# A nanobody against a ferrichrome transporter ATP-binding protein

The nanobody covers a largely helical surface of the ferrichrome ABC transporter ATP-binding protein from Synergistales, where acidic and aliphatic side chains lie beside arginine-bearing loops.

Target sequence: MKLYAFSGLSAGYGGKTVIDGISGGIERGRITALIGPNGGGKSTLLRTLGGLGRYGGSLSFGSREVKDIPRRDFGRMVGFLPQSTSVRAAFSVYEVISLGRLPFHGALEPMRRQDDAIVLESAELAGVEHLLFRTVTELSGGERQRVLFAMTLAQRPGTFLLDEPTSALDPNHSRRIFELLRELAAEGRSVVAAVHDLNSAISYCDDFIALKDGKIRACGPVGLLDGDILRGLYGINFRRYRSEDGKIAWHPE

Starting nanobody: QLQLVESGGGLVQPGGSLRLSCEASGFISRYVTDAWYRQAPGKQRELVAFITSGGITRYADSVKGRFTISRDNAKNTVYLQMNSLRPEDTAIYYCAKLDFLLPEGGFAYWGKGTPVTVSS

Structure prediction before any mutation:
Amino acid sequence: MKLYAFSGLSAGYGGKTVIDGISGGIERGRITALIGPNGGGKSTLLRTLGGLGRYGGSLSFGSREVKDIPRRDFGRMVGFLPQSTSVRAAFSVYEVISLGRLPFHGALEPMRRQDDAIVLESAELAGVEHLLFRTVTELSGGERQRVLFAMTLAQRPGTFLLDEPTSALDPNHSRRIFELLRELAAEGRSVVAAVHDLNSAISYCDDFIALKDGKIRACGPVGLLDGDILRGLYGINFRRYRSEDGKIAWHPE
Amino acid sequence: QLQLVESGGGLVQPGGSLRLSCEASGFISRYVTDAWYRQAPGKQRELVAFITSGGITRYADSVKGRFTISRDNAKNTVYLQMNSLRPEDTAIYYCAKLDFLLPEGGFAYWGKGTPVTVSS
Repeated sequence: MKLYAFSGLSAGYGGKTVIDGISGGIERGRITALIGPNGGGKSTLLRTLGGLGRYGGSLSFGSREVKDIPRRDFGRMVGFLPQSTSVRAAFSVYEVISLGRLPFHGALEPMRRQDDAIVLESAELAGVEHLLFRTVTELSGGERQRVLFAMTLAQRPGTFLLDEPTSALDPNHSRRIFELLRELAAEGRSVVAAVHDLNSAISYCDDFIALKDGKIRACGPVGLLDGDILRGLYGINFRRYRSEDGKIAWHPE
Repeated sequence: QLQLVESGGGLVQPGGSLRLSCEASGFISRYVTDAWYRQAPGKQRELVAFITSGGITRYADSVKGRFTISRDNAKNTVYLQMNSLRPEDTAIYYCAKLDFLLPEGGFAYWGKGTPVTVSS
């Protein structure tokens, strides 16, 4: 069952093409990792999947062309976490997380009491409930990233588009976020995540799309990753390691 | 199939106390916010109190300091302790659950309600 399908998809910004005529699909109810070297098009693909910016070719979400979906309707279905954004001064953590509820009421409408429950639960899931009254500019980079993830959780979307959601986090917080994403996917939600750490993609994701130079170099279940694919992506050899319980990791030679 | 059954309602004099219980049967996710709502005749259903999966509690201003929500996970039961009851607390009280793993939608699981009447 397809979440996204695209054919000849091209996209970029600033007059430059970054995604160059790619074709493929993303499965519903799974975690799909976007992997590959920096500058290969992962963030541009995520933005394009989220309906941000113009594109050439075709791109469908379910049975609908993405550019034909009204922004308000799409914003209720899809939550987008960008890699990193400028900090918004003067907002408390609570207020930032509450912005995730905007798609469900107008900006001038009062927040419903059930929205308070959703905001607080989202803060707990992201591990920032102890920071709720702090101003977001006072936070570390890792804390701020968890607050932005909580804002995305508060939207409660059917589809998450996450640009390096764990990049500023220690291993414990990274593991908690990926475990939550697996639980969400098990309940029918879909996740597309740009993942810098290859071994996190193997451990927590179902599928991958490998991007390099704006092209898809390989895709499929994460079990298909091998040394030849990784060499084609990164230009170096990888050695496979196997833990005593059979888990696979890859490291550069 | 998750089912919720409220109990503990009844007739009480102003200044009295009642303890409502909401017993759940069936599967319960670990990411559930539990809530009590009430609906007085001719009025909209209102959120009275909630407790998040991590134990954060909130109360409507009209009941703060008088009502306490709590949960006993071993019994799959949520409580509302109602003290210093007033005639304006008269309503049908409902328990509800929000399962955070489900997509957007409000509280999706509701009990049938238990009536509370506060009168002299």

The structures are computer models, and every effect on binding is predicted from them rather than measured. Numbering is sequential along each chain, with no antibody scheme applied. Each mutant is built on the best design so far, the incumbent.

## CDR3 between helices and loops

The first mutant combines D99N and F100I. D99 hydrogen-bonds through backbone to target R156, while F100 lies against target I118, E121, S122, L125, L153 and R156 and has a backbone bond with R189. With both substitutions, binding is predicted to improve.

N99 keeps its bond, I100 touches a smaller patch (I118, E121, L125 and R156), and binder L102 gains contact with target E187. A smaller hydrophobe may let the loop settle differently, though the credit cannot be divided. Both substitutions carry forward.

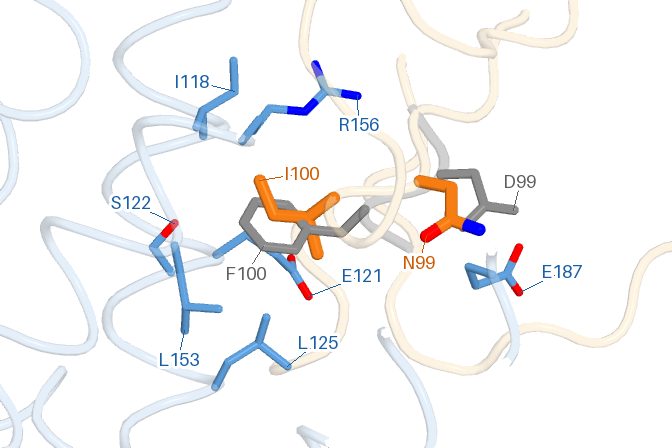
D99N and F100I near target I118, L125 and R156, with old side chains gray, new ones orange and target residues blue. Dashes in these pictures mark polar contacts in a single prediction; the text counts only contacts that most of the models share.

Next come L102S and E104D. L102 touches target E187 and, like E104, has a backbone bond with R156; E104 also forms salt bridges with target R101 and R156 and rests on target F104. This variant's computed binding is far weaker than the incumbent's. No reliable pose emerges, perhaps because the loop gives up both nonpolar bulk and the reach of its carboxylate.

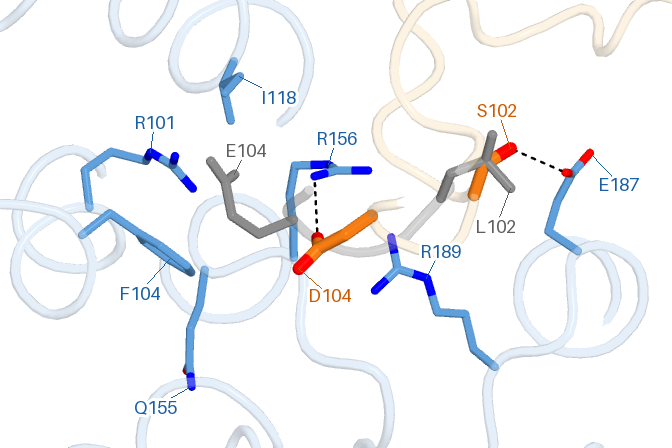
L102S and E104D with target R101, F104, R156 and E187.

A108L enlarges a CDR3 residue that has no persistent contact with the target. Predicted binding afterwards is worse than the incumbent's. Leucine makes no lasting contact either, so the contacts leave this loss unexplained.

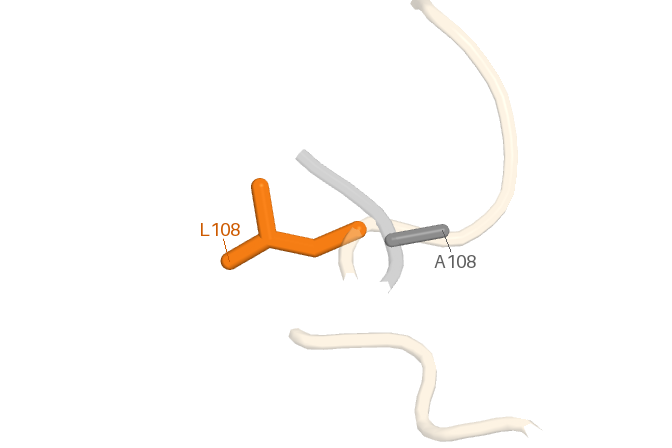
A108L, with no target residue near enough to draw.

## CDR2 and the acidic helix

T52Q and S53R replace two small hydroxyl residues, with T52 hydrogen-bonded to target E124 and S53 to E121. Given this pair, the model expects greatly diminished binding. It cannot place the nanobody with confidence. Arginine might seem suited to an acidic surface, but these close bonds probably leave little room for long side chains.

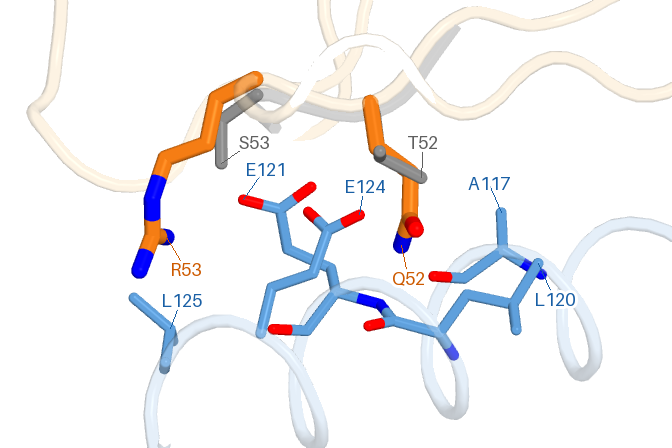
T52Q and S53R laid onto the earlier pose, beside target L120, E121 and E124.

S53H and G54P alter the same turn, where S53 bonds to target E121 and G54 makes a backbone bond to E124. Here modelled binding deteriorates sharply, and the pose is uncertain. Proline lacks an amide hydrogen and restricts the backbone, while histidine adds bulk; either could disrupt the turn.

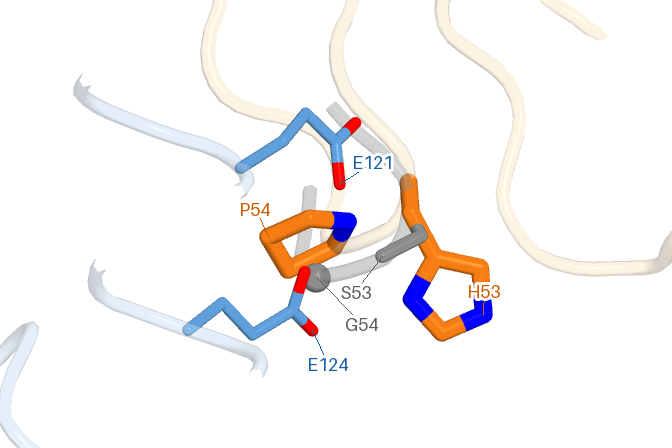
S53H and G54P opposite target E121 and E124.

F50Y comes with L101D in CDR3. F50 covers target D116, A117 and L120, and L101 lies against target E183, L184 and E187. Were both substitutions made, binding would be expected to suffer badly. No convincing complex forms. I suspect the carboxylate placed between two glutamates, although the tyrosine's effect is not isolated.

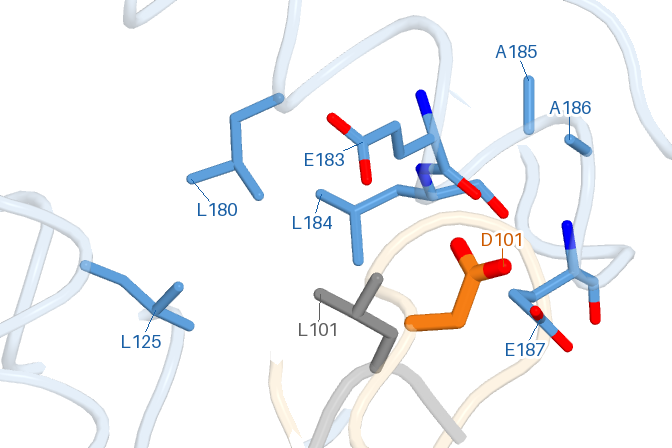
L101D superposed on the earlier pose, near target E183, L184 and E187.

R58N removes an arginine that pairs with target D116 and leans on L120. This mutant's predicted binding is stronger than the incumbent's. N58 hydrogen-bonds to target R113, binder T52 gains contact with L120 and binder I100 with S122, though binder Y31 loses its bond to E183. Removing a positive charge near R113 may be worth more than the salt bridge. R58N joins the incumbent.

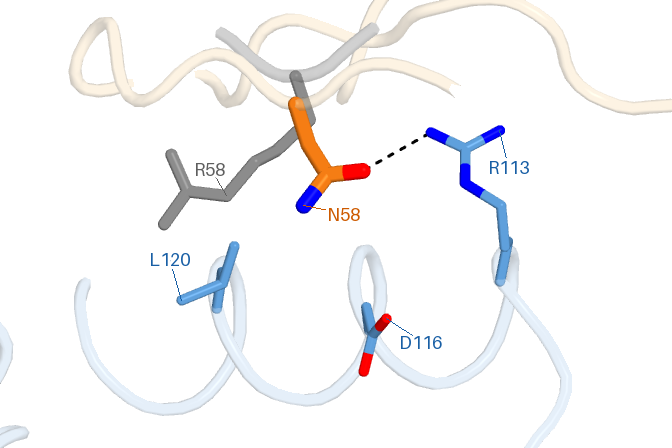
R58N among target R113, D116 and L120.

F50S takes away the ring lying across target D116, A117 and L120. Computed binding after this substitution is far worse. Serine only grazes A117, and although binder N58 now touches L120, T52 loses its packing against target E124. The ring apparently supplies a broad nonpolar face that serine cannot replace.

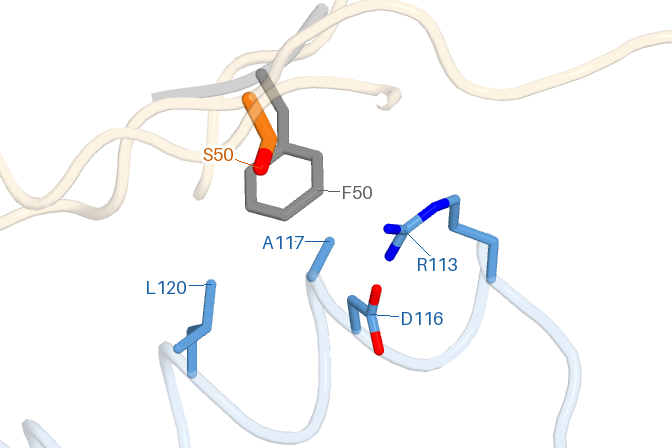
F50S facing target D116, A117 and L120.

## Hydrogen bonds from CDR2 and CDR3

N99Q adds one methylene to a residue whose contact is a backbone bond with target R156. Given N99Q, the model expects much poorer binding, and it finds no dependable pose. The contact alone does not explain this. Since aspartate and asparagine both fit, side-chain length may matter to the loop's shape.

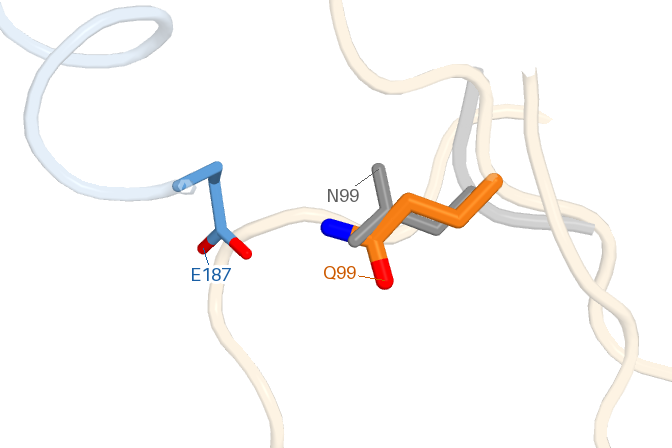
N99Q overlaid on the earlier pose, with target E187.

T52N and S53N put amides where T52 touches target L120 and bonds to E124, and S53 bonds to E121. Predicted binding falls far below the incumbent's. The nanobody's placement is unresolved, which suggests that polarity alone is insufficient and that at least one site needs the compact geometry of a hydroxyl.

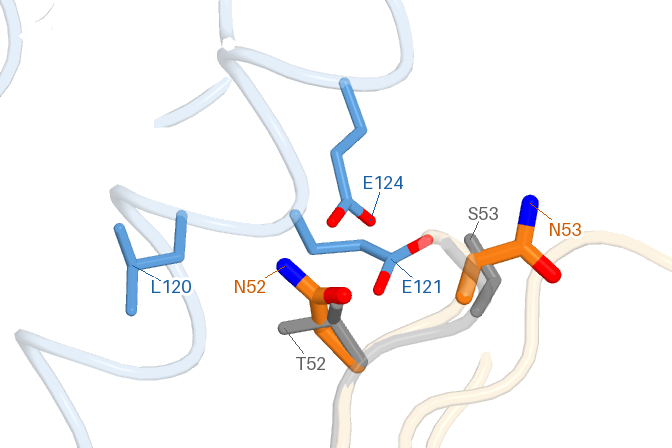
T52N and S53N on the earlier pose, with target L120, E121 and E124.

E104P replaces the glutamate that bridges target R101 and R156, touches target F104 and pairs backbones with R156. With proline there, binding is expected to be compromised. P104 only brushes target R156, P157, G158 and R189. Backbone bonding to R156 shifts, with binder I100 and P103 gaining bonds and N99 losing one, but this apparently does not repay the lost salt bridges.

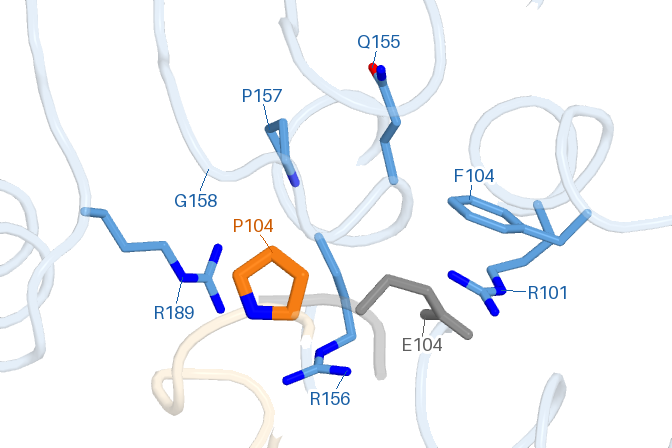
E104P near target R101, F104, R156 and P157.

## Nonpolar contacts in and around CDR3

Y31N in CDR1 is paired with L102D. Y31 rests on target L125 and E183, while L102 touches target E187 and has backbone bonds with R156 and R189. This variant's modelled binding is much weaker than the incumbent's, with no trustworthy pose. Lost aromatic packing, repulsion from E187 or both could be responsible.

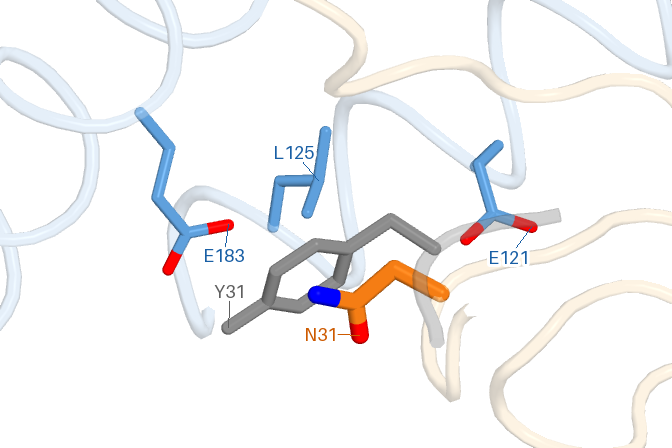
Y31N placed on the earlier pose, beside target E121, L125 and E183.

L102F changes only that leucine beside target E187, keeping it hydrophobic. Predicted binding afterwards is far worse. The model settles on no clear arrangement, so I infer that shape matters here and that a flat, rigid ring substitutes poorly for a branched chain.

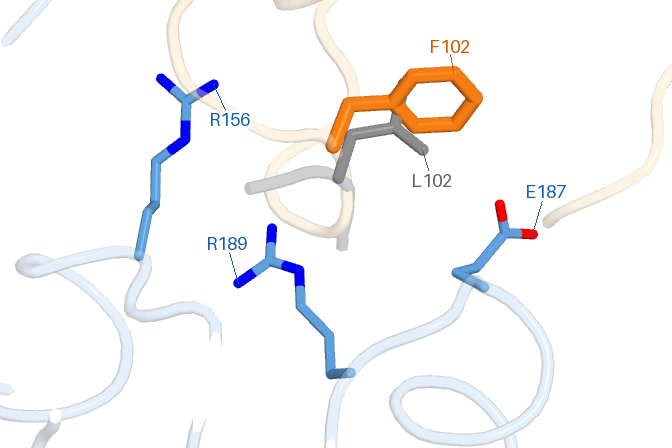
L102F with target R156, E187 and R189.

T52H and L101W introduce two rings. T52 contacts target L120 and E124; L101 touches target L184 and E187 and has a backbone bond with R189. Given both substitutions, the model expects a large loss of binding. There is no secure pose to inspect, and crowding is plausible at either site.

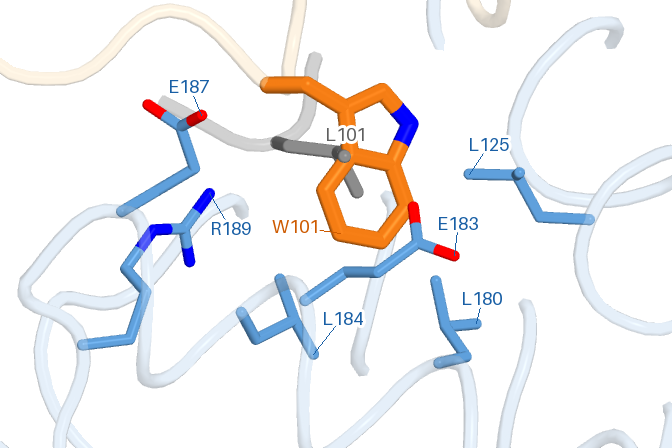
L101W laid onto the earlier pose, among target L180, L184 and E187.

S29N and I100M change a CDR1 residue with no stable contact and the isoleucine lying against target I118, E121, S122 and L125. Computed binding improves over the incumbent's.

M100 trades contact with S122 for R156 and retains a backbone bond with target R189. Binder Y31 and P103 regain hydrogen bonds to target E183 and R156, respectively, while some packing against E124 and E187 is lost. Flexible methionine may suit this patch better, but N29, though still without steady contact, could contribute indirectly. Both substitutions are kept.

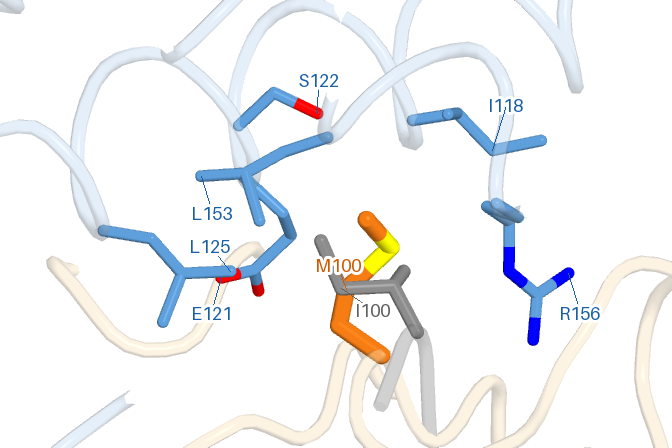
I100M against target I118, E121, L125 and R156.

L101N puts a polar residue of similar size where leucine meets target E183, L184 and E187. If it were made, binding would be expected to weaken severely. No well-defined complex results. Together with the aspartate and tryptophan mutants, this suggests that the site prefers a medium-sized aliphatic group.

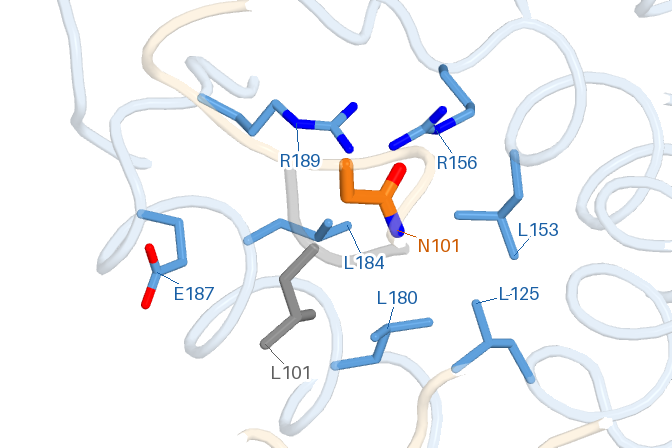
L101N superposed on the earlier pose, near target L180, L184, E187 and R189.

L102S and E104D now return on the M100 background. L102 has backbone bonds with target R156 and R189, and E104 still engages target R101, F104 and R156. This variant's predicted binding is far weaker than the incumbent's.

This time the contacts can be read. S102 preserves both backbone bonds, whereas D104 keeps only a backbone bond to R156, losing both salt bridges and the aromatic contact. Binder Y31 and P103 also lose contacts. Aspartate looks too short, although serine may share the blame.

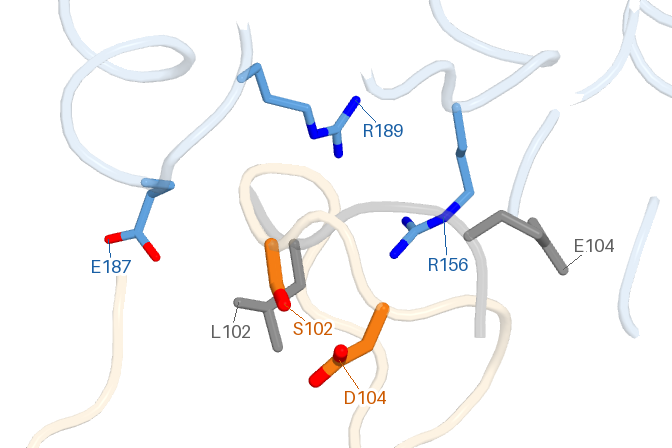
L102S and E104D, with the old binder laid onto the new pose, near target R156, E187 and R189.

## The whole interface

The best design carries S29N, R58N, D99N and F100M. Its interface is confidently modelled, and its predicted binding is far better than that of the starting nanobody.

Final nanobody: QLQLVESGGGLVQPGGSLRLSCEASGFINRYVTDAWYRQAPGKQRELVAFITSGGITNYADSVKGRFTISRDNAKNTVYLQMNSLRPEDTAIYYCAKLNMLLPEGGFAYWGKGTPVTVSS

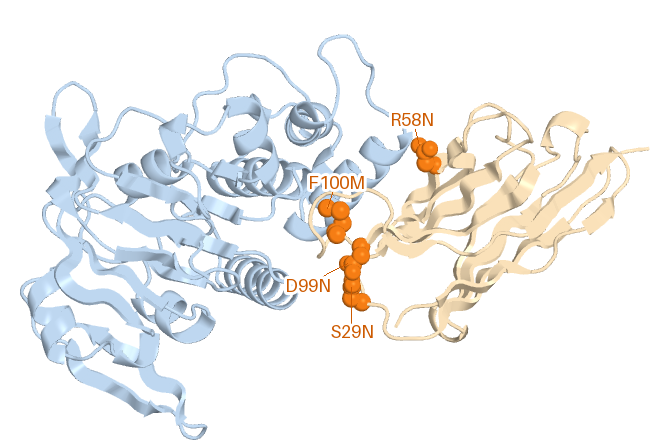
The final complex, with the target pale blue, the binder pale orange and side chains that differ from the start as orange spheres.

In CDR2, the predictions favor phenylalanine at 50 over target A117 and L120, the compact T52–S53–G54 turn bonding to target E121 and E124, and asparagine over arginine at 58, beside target R113. In CDR1, R30 and Y31 meet target E183, though neither is tested alone.

In CDR3, they favor a short polar residue at 99, a hydrophobe such as methionine at 100 against target I118 and L125, and leucines at 101 and 102. Glutamate at 104 reaches target R101 and R156, while backbone bonds tie the loop to R156 and R189.

They disfavor enlarging the CDR2 turn, stripping the ring from 50, lengthening 99 or 108, replacing the two leucines with polar or aromatic residues, and shortening or removing the acidic side chain at 104.